The surface that the binder covered on this DUF4440 domain-containing protein from Flavihumibacter ran from an N-terminal loop along a helical stretch, greasy at first and more polar further on, to a neighboring strand. The binder was a 75-residue minibinder with two helices joined by a loop. All structures and effects on binding described here were computed by a predictive model, and none was measured.

Target sequence: MRRILLPAFLLTSYFLSAQYRQDSTAVVNLLKADYATLASFDSVRHKQNVTYDYLLVEEGEVWSLARELEYFREKAIKKQQRADEFSIHSVRVSGATAYAVYDLKSVIKTNDKSRNYHWLETAIFRKVGNQWKIALIHSTEVMPHQ

Starting binder: DDDGDSEDDKKDDAELKKKLKKVLKTGAKLKKLNDALDAKPANNQVSTDAENKAFEKLQAKLVQAFADYNAKALE

Predicted structure:
Amino acid sequence: MRRILLPAFLLTSYFLSAQYRQDSTAVVNLLKADYATLASFDSVRHKQNVTYDYLLVEEGEVWSLARELEYFREKAIKKQQRADEFSIHSVRVSGATAYAVYDLKSVIKTNDKSRNYHWLETAIFRKVGNQWKIALIHSTEVMPHQ
Amino acid sequence: DDDGDSEDDKKDDAELKKKLKKVLKTGAKLKKLNDALDAKPANNQVSTDAENKAFEKLQAKLVQAFADYNAKALE
Repeated sequence: MRRILLPAFLLTSYFLSAQYRQDSTAVVNLLKADYATLASFDSVRHKQNVTYDYLLVEEGEVWSLARELEYFREKAIKKQQRADEFSIHSVRVSGATAYAVYDLKSVIKTNDKSRNYHWLETAIFRKVGNQWKIALIHSTEVMPHQ
Repeated sequence: DDDGDSEDDKKDDAELKKKLKKVLKTGAKLKKLNDALDAKPANNQVSTDAENKAFEKLQAKLVQAFADYNAKALE
């Protein structure tokens, strides 16, 4: 009696799609969780979210993690409040590396003053062991006339 | 060669058809969900954890249906 087996390779593309989506979701969740550490002044969690050689590129400058942490300490002393809204344009994953391109709209309150900001950002991620971490953020301000 | 063997073959073929139908039905559902999730990047979206879990659950059902069919085909 002769029966035809279904070839297992028919399932392979769905496994690859699932993995890519999991990684894409993980880096977006990481990015949002890390920005929440700014709102909560959780520098310990922020350090856990980024690589040891993390860089922030902003306003023509390159910041080390140490410089960024000093700035966050200053914001915490001033009791700065912030709320961030993300609009994701692109997420790409390739092995242990990924990047995301997104708009960030922020409301930042210090004392009685509230300001709205609009940033266009790129984040680069590396997978370290089993965990995605942020390796670099490049941020540019979007001016109303752009 | 006896009547028992011929009736067992008909039973096995009927069960194999039923298992194949489950593979095809589950596969169609998974394809539909896959196509919906593949369309999200063009709309500046990334799939959520809940959507990823729903896909993985349906994928696991397809893997099981695949295995059930092949196990029956090897009997």

In the starting model, the binder's first helix met target R3, L6, Y14 and R21. Its loop lay by target T25, V28 and the strand, and its second helix ran back past Y14, F15 and L11 toward the target's N-terminus. Each variant carried one mutation in the best design so far and was compared with that design.

The first mutation, V46A, shortened a loop valine that nestled among target S24, T25, V28 and V91. Predicted affinity decreased. Of those neighbors the alanine reached only V28, which suggests that the branched side chain was needed to fill the space between the target's helix and strand.

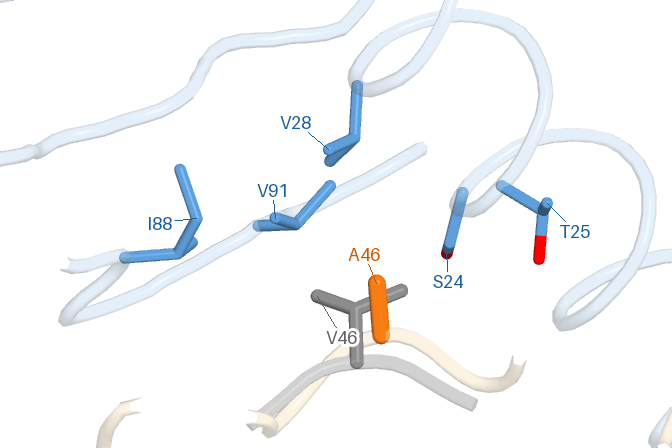
V46A beside target S24, T25, V28, I88 and V91, with the old side chain gray, the new one orange and the target's residues blue. Each close-up shows one of several predicted models, with close polar atoms joined by dashes; only those that persist from model to model count as bonds in the text.

D12S replaced a first-helix aspartate that formed a salt bridge with target R3. Predicted affinity was essentially unchanged, and the aspartate stayed. The serine hydrogen-bonded to the same arginine, so a neutral polar partner seemed adequate here, perhaps because binder D13 offered another negative charge next door.

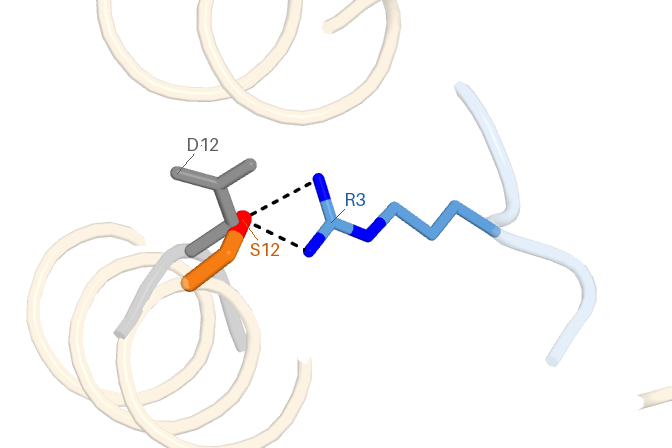
D12S with target R3.

At the end of the first helix, P41Q exchanged a proline that only grazed target H89. This increased predicted affinity, and the variant became the best design so far. The glutamine lay against target Y20, which the proline had not engaged. Its greater reach probably helped, and replacing a proline may also have eased the end of the helix.

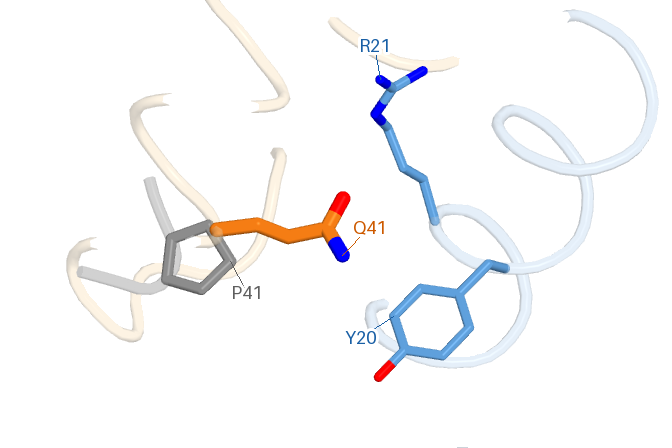
P41Q near target Y20 and R21.

With Q41 carried forward, N70V altered a second-helix asparagine that rested against target L5 and L6 and hydrogen-bonded to the L6 backbone. The result was a decrease in predicted affinity. Valine merely brushed target I4, while binder V23 and F66 lost L6 and binder L16 lost R3. A loop exposes backbone groups that need polar partners, and the asparagine had probably been holding this one in position despite the greasy surroundings.

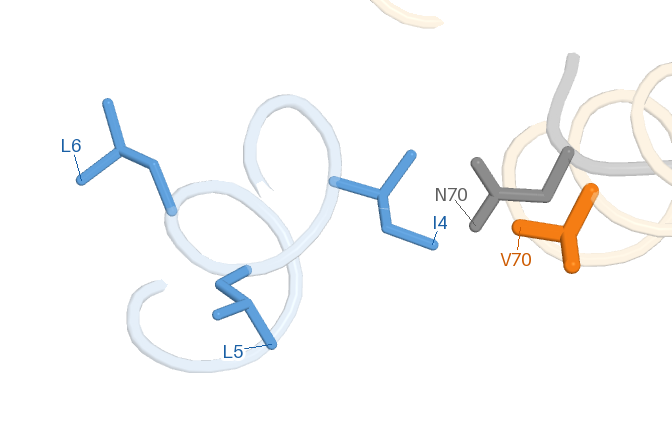
N70V alongside target I4, L5 and L6.

L37F put an aromatic ring in place of a first-helix leucine lying against target R21. Predicted affinity fell. The phenylalanine still met R21, and binder F55 now did too, but the backbone of binder N34 lost its hydrogen bond to that arginine. The bulkier ring may have nudged R21 out of its preferred arrangement.

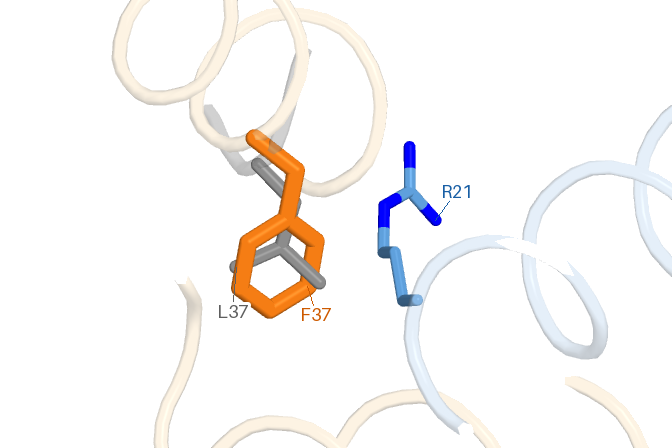
L37F with target R21.

On the second helix, E56 hydrogen-bonded to target Q22, and the next variant was E56F. There was no appreciable change in predicted affinity, so the glutamate was retained. The ring found no stable partner, while binder N44 gained a hydrogen bond to target R92. Either the bond to Q22 was worth little or the new one offset its loss.

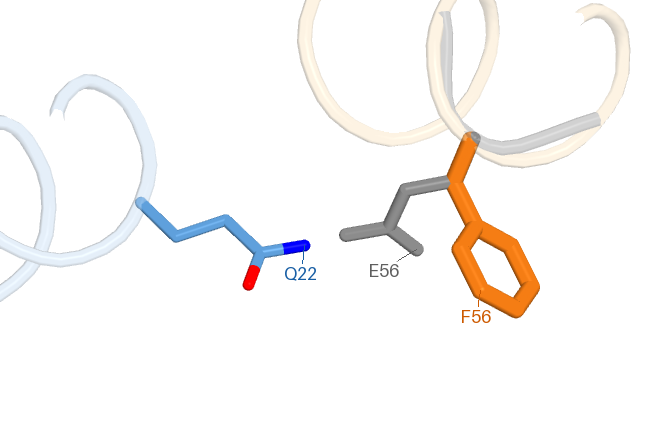
E56F near target Q22.

D13E lengthened a first-helix aspartate that, in the model of the best design so far, made only glancing contact with target M1 and R3. Predicted affinity held steady, and the mutation was not kept. The glutamate did form a salt bridge with R3, and the backbone of binder K72 hydrogen-bonded to that residue. Such bonds to a probably mobile chain end may add little, since water competes for them.

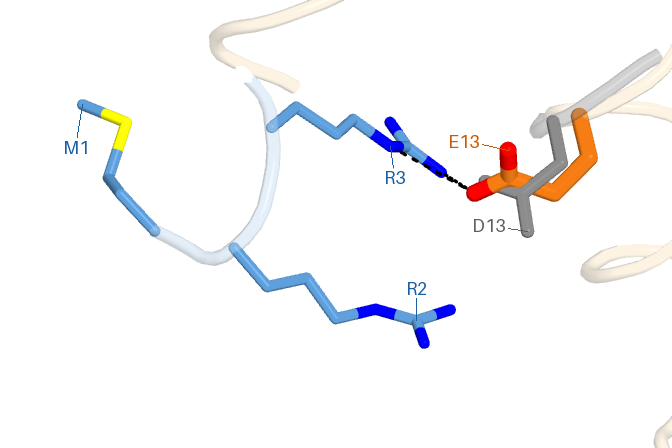
D13E beside target M1, R2 and R3.

Another first-helix aspartate, which formed a salt bridge with target R21, was changed in D38M. Here predicted affinity decreased. The methionine hardly reached the arginine and, as with L37F, binder F55 came into contact with R21 while the N34 backbone bond disappeared. The negative charge likely helped to hold R21 where several binder residues could engage it.

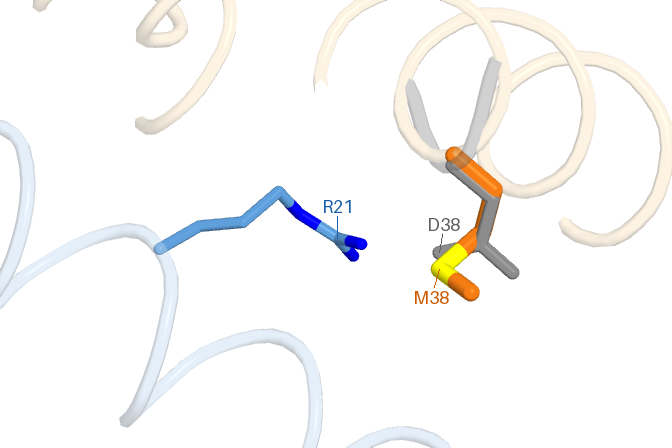
D38M with target R21.

Q59L replaced a second-helix glutamine that lay against target Y14 and F15 and hydrogen-bonded to the Y14 backbone. Predicted affinity increased by a large margin, making this the best design so far. Leucine gave up the hydrogen bond but kept both aromatic neighbors. Nearby, binder N52 gained a hydrogen bond to the target R21 backbone, and binder E56 settled against Q22. A compact, branched hydrocarbon probably fitted these rings better than an amide, which is costly to strip of water, and let the helix sit more snugly.

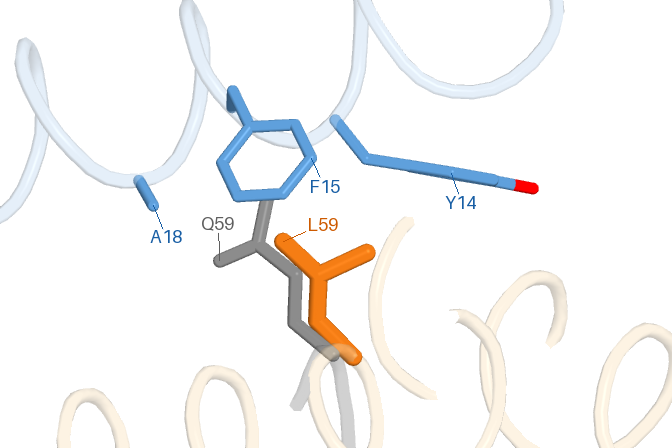
Q59L among target Y14, F15 and A18.

In the design now carrying Q41 and L59, L62M changed a second-helix leucine in contact with target L11. Predicted affinity stayed about the same, and the leucine remained. Methionine touched the same residue, so either hydrophobic shape appeared to serve.

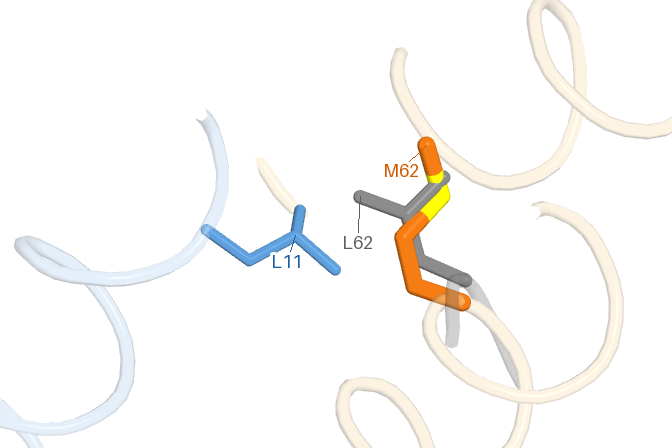
L62M with target L11.

L37Q offered a polar side chain in place of the leucine beside target R21. It left predicted affinity much as it was and was not adopted. Glutamine maintained the contact with the arginine. Taken with L37F, this suggested that size mattered more than hydrophobicity at position 37.

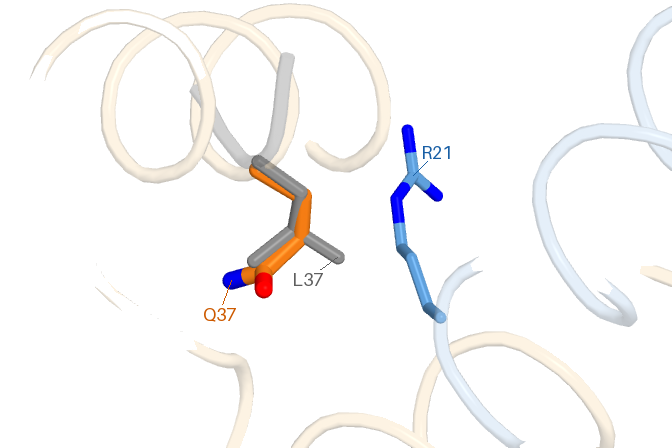
L37Q with target R21.

Farther along the second helix, F66M removed a ring that sat among target L6, L10 and L11. No real shift in predicted affinity followed, so F66 stayed. Methionine kept L6 and L11 but lost L10. This leucine-rich patch apparently did not require an aromatic partner.

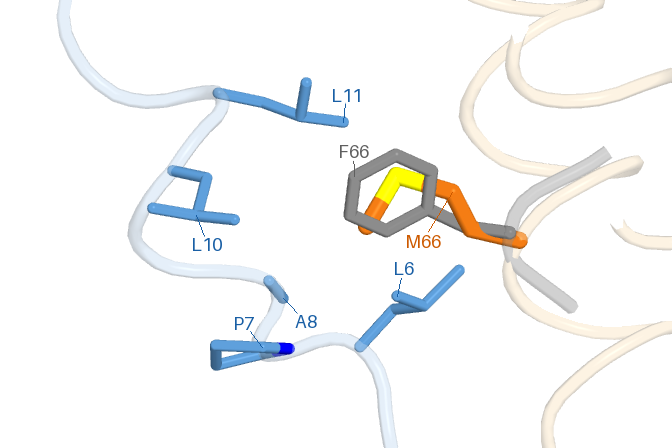
F66M among target L6, P7, A8, L10 and L11.

L59F enlarged the binder leucine that rested against target Y14 and F15. Predicted affinity went down. The phenylalanine kept both and also reached target L11, and binder L62 picked up Y14, but binder V63 lost its contact with F15. The ring may have been too bulky, rearranging a close fit even as it touched more of the target.

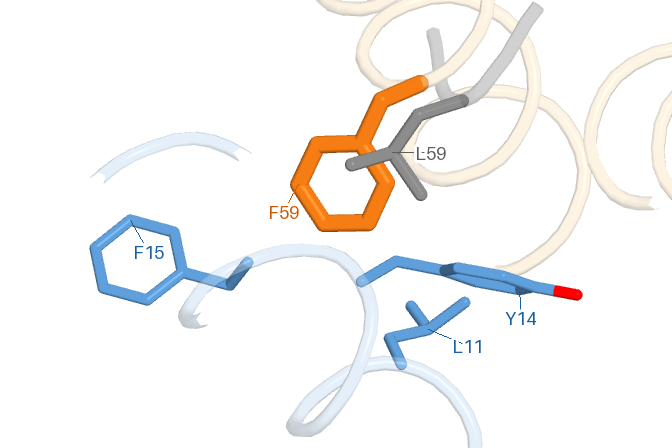
L59F beside target L11, Y14 and F15.

F66Y added a hydroxyl to the binder ring lying among target L6, L10 and L11. The variant matched the best design so far in predicted affinity and was set aside. Tyrosine kept L6 and L11 and traded L10 for A8, while a salt bridge from binder D13 to target R3 lapsed. As with methionine, contact with L10 seemed dispensable.

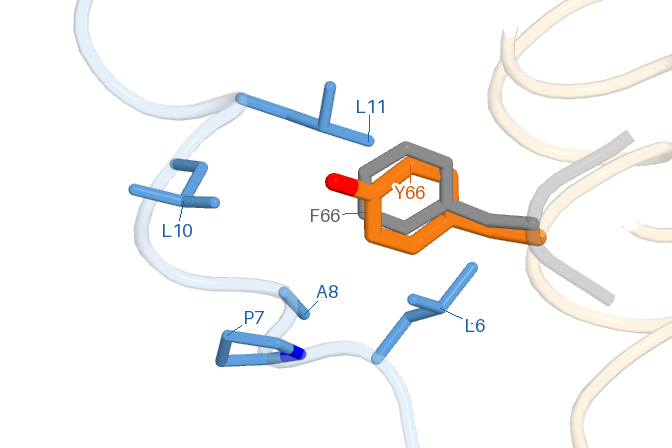
F66Y among target L6, P7, A8, L10 and L11.

Near the start of the second helix, F55I replaced a phenylalanine that spanned target Y14 and A18. The mutation decreased predicted affinity. Isoleucine lost Y14 and only skimmed A18 and R21. The bond from binder N52 to the R21 backbone and the snug contact of binder E56 with Q22 also went. The shorter side chain probably could not fill the space, loosening this part of the helix.

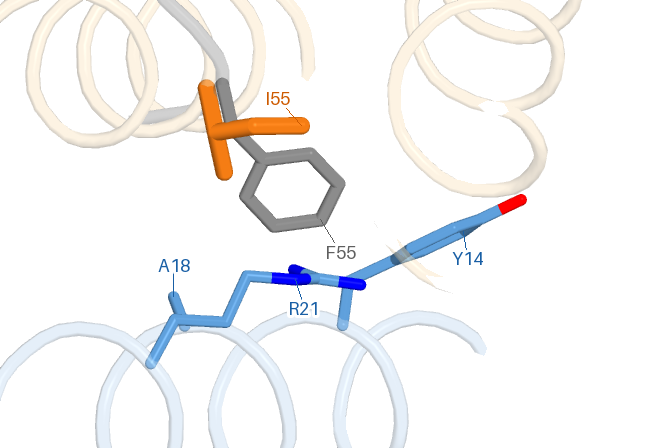
F55I near target Y14, A18 and R21.

D9F changed an aspartate early in the first helix that by then had no consistent contact with the target. Predicted affinity neither increased nor decreased appreciably, and D9 was retained. The ring met target M1, and binder A73 touched R3, but extra contact at the tip of the target chain seemed to count for little.

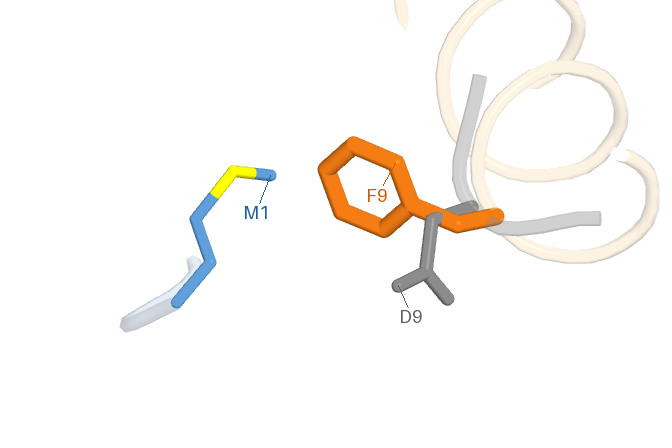
D9F with target M1.

L59M substituted an unbranched side chain for the binder leucine against target Y14 and F15. A decrease in predicted affinity resulted. Methionine still touched both rings, yet the N52 bond to the R21 backbone and the close E56 contact with Q22, which had both arrived with leucine, were lost. Hydrophobicity alone was apparently insufficient, and leucine's shape was the likelier advantage over glutamine, phenylalanine and methionine.

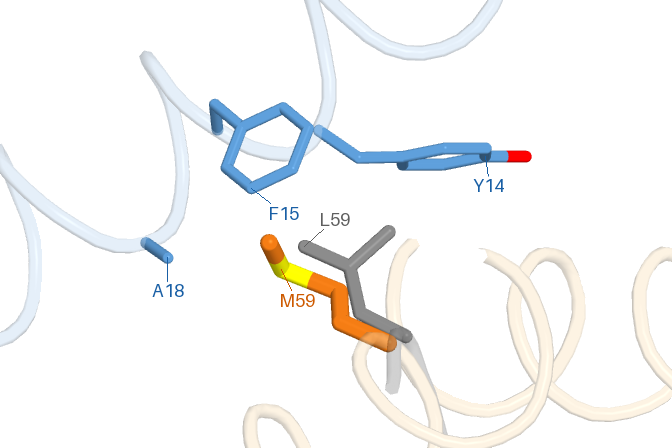
L59M among target Y14, F15 and A18.

L16Y swapped a first-helix leucine leaning on target R3 for a tyrosine. Predicted affinity was little affected, and the leucine was kept. The tyrosine leaned on the same arginine with no new partner, consistent with a tolerant site at the edge of the interface.

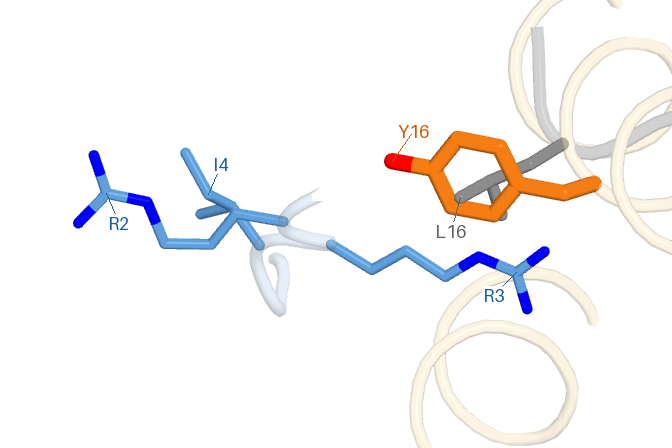
L16Y beside target R2, R3 and I4.

The best design overall carried P41Q and Q59L. Its predicted affinity was greatly increased over that of the starting binder, and its interface was modelled with confidence.

Final binder: DDDGDSEDDKKDDAELKKKLKKVLKTGAKLKKLNDALDAKQANNQVSTDAENKAFEKLLAKLVQAFADYNAKALE

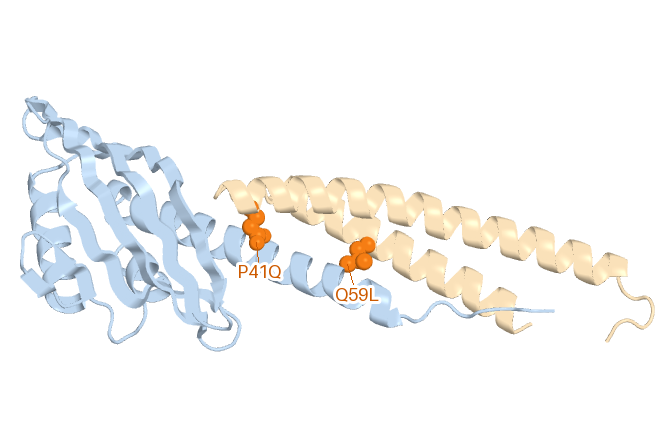
The whole final complex, with the target pale blue, the binder pale orange and the side chains that differ from the start as orange spheres.

What the predictions favored most was a well-fitted hydrophobic center on target Y14, F15 and A18, with leucine at binder position 59 and the larger phenylalanine at 55. Around target R21, they favored a negative charge at binder 38 and a medium-sized side chain at 37, with glutamine at 41 reaching target Y20. On either flank, they favored valine at binder 46 to fill the space by target V28 and V91, and asparagine at 70 to bond to the target L6 backbone.

Binder positions 62 and 66 accepted the other largely hydrophobic side chains tried, position 56 tolerated a ring, and mutations facing target M1 and R3 made little predicted difference. The changes to avoid, by these predictions, were shrinking 46 or 55, placing a bulky ring at 37 or 59, using a flexible or polar substitute for leucine at 59, and trading the polar anchors at 38 and 70 for hydrophobic residues.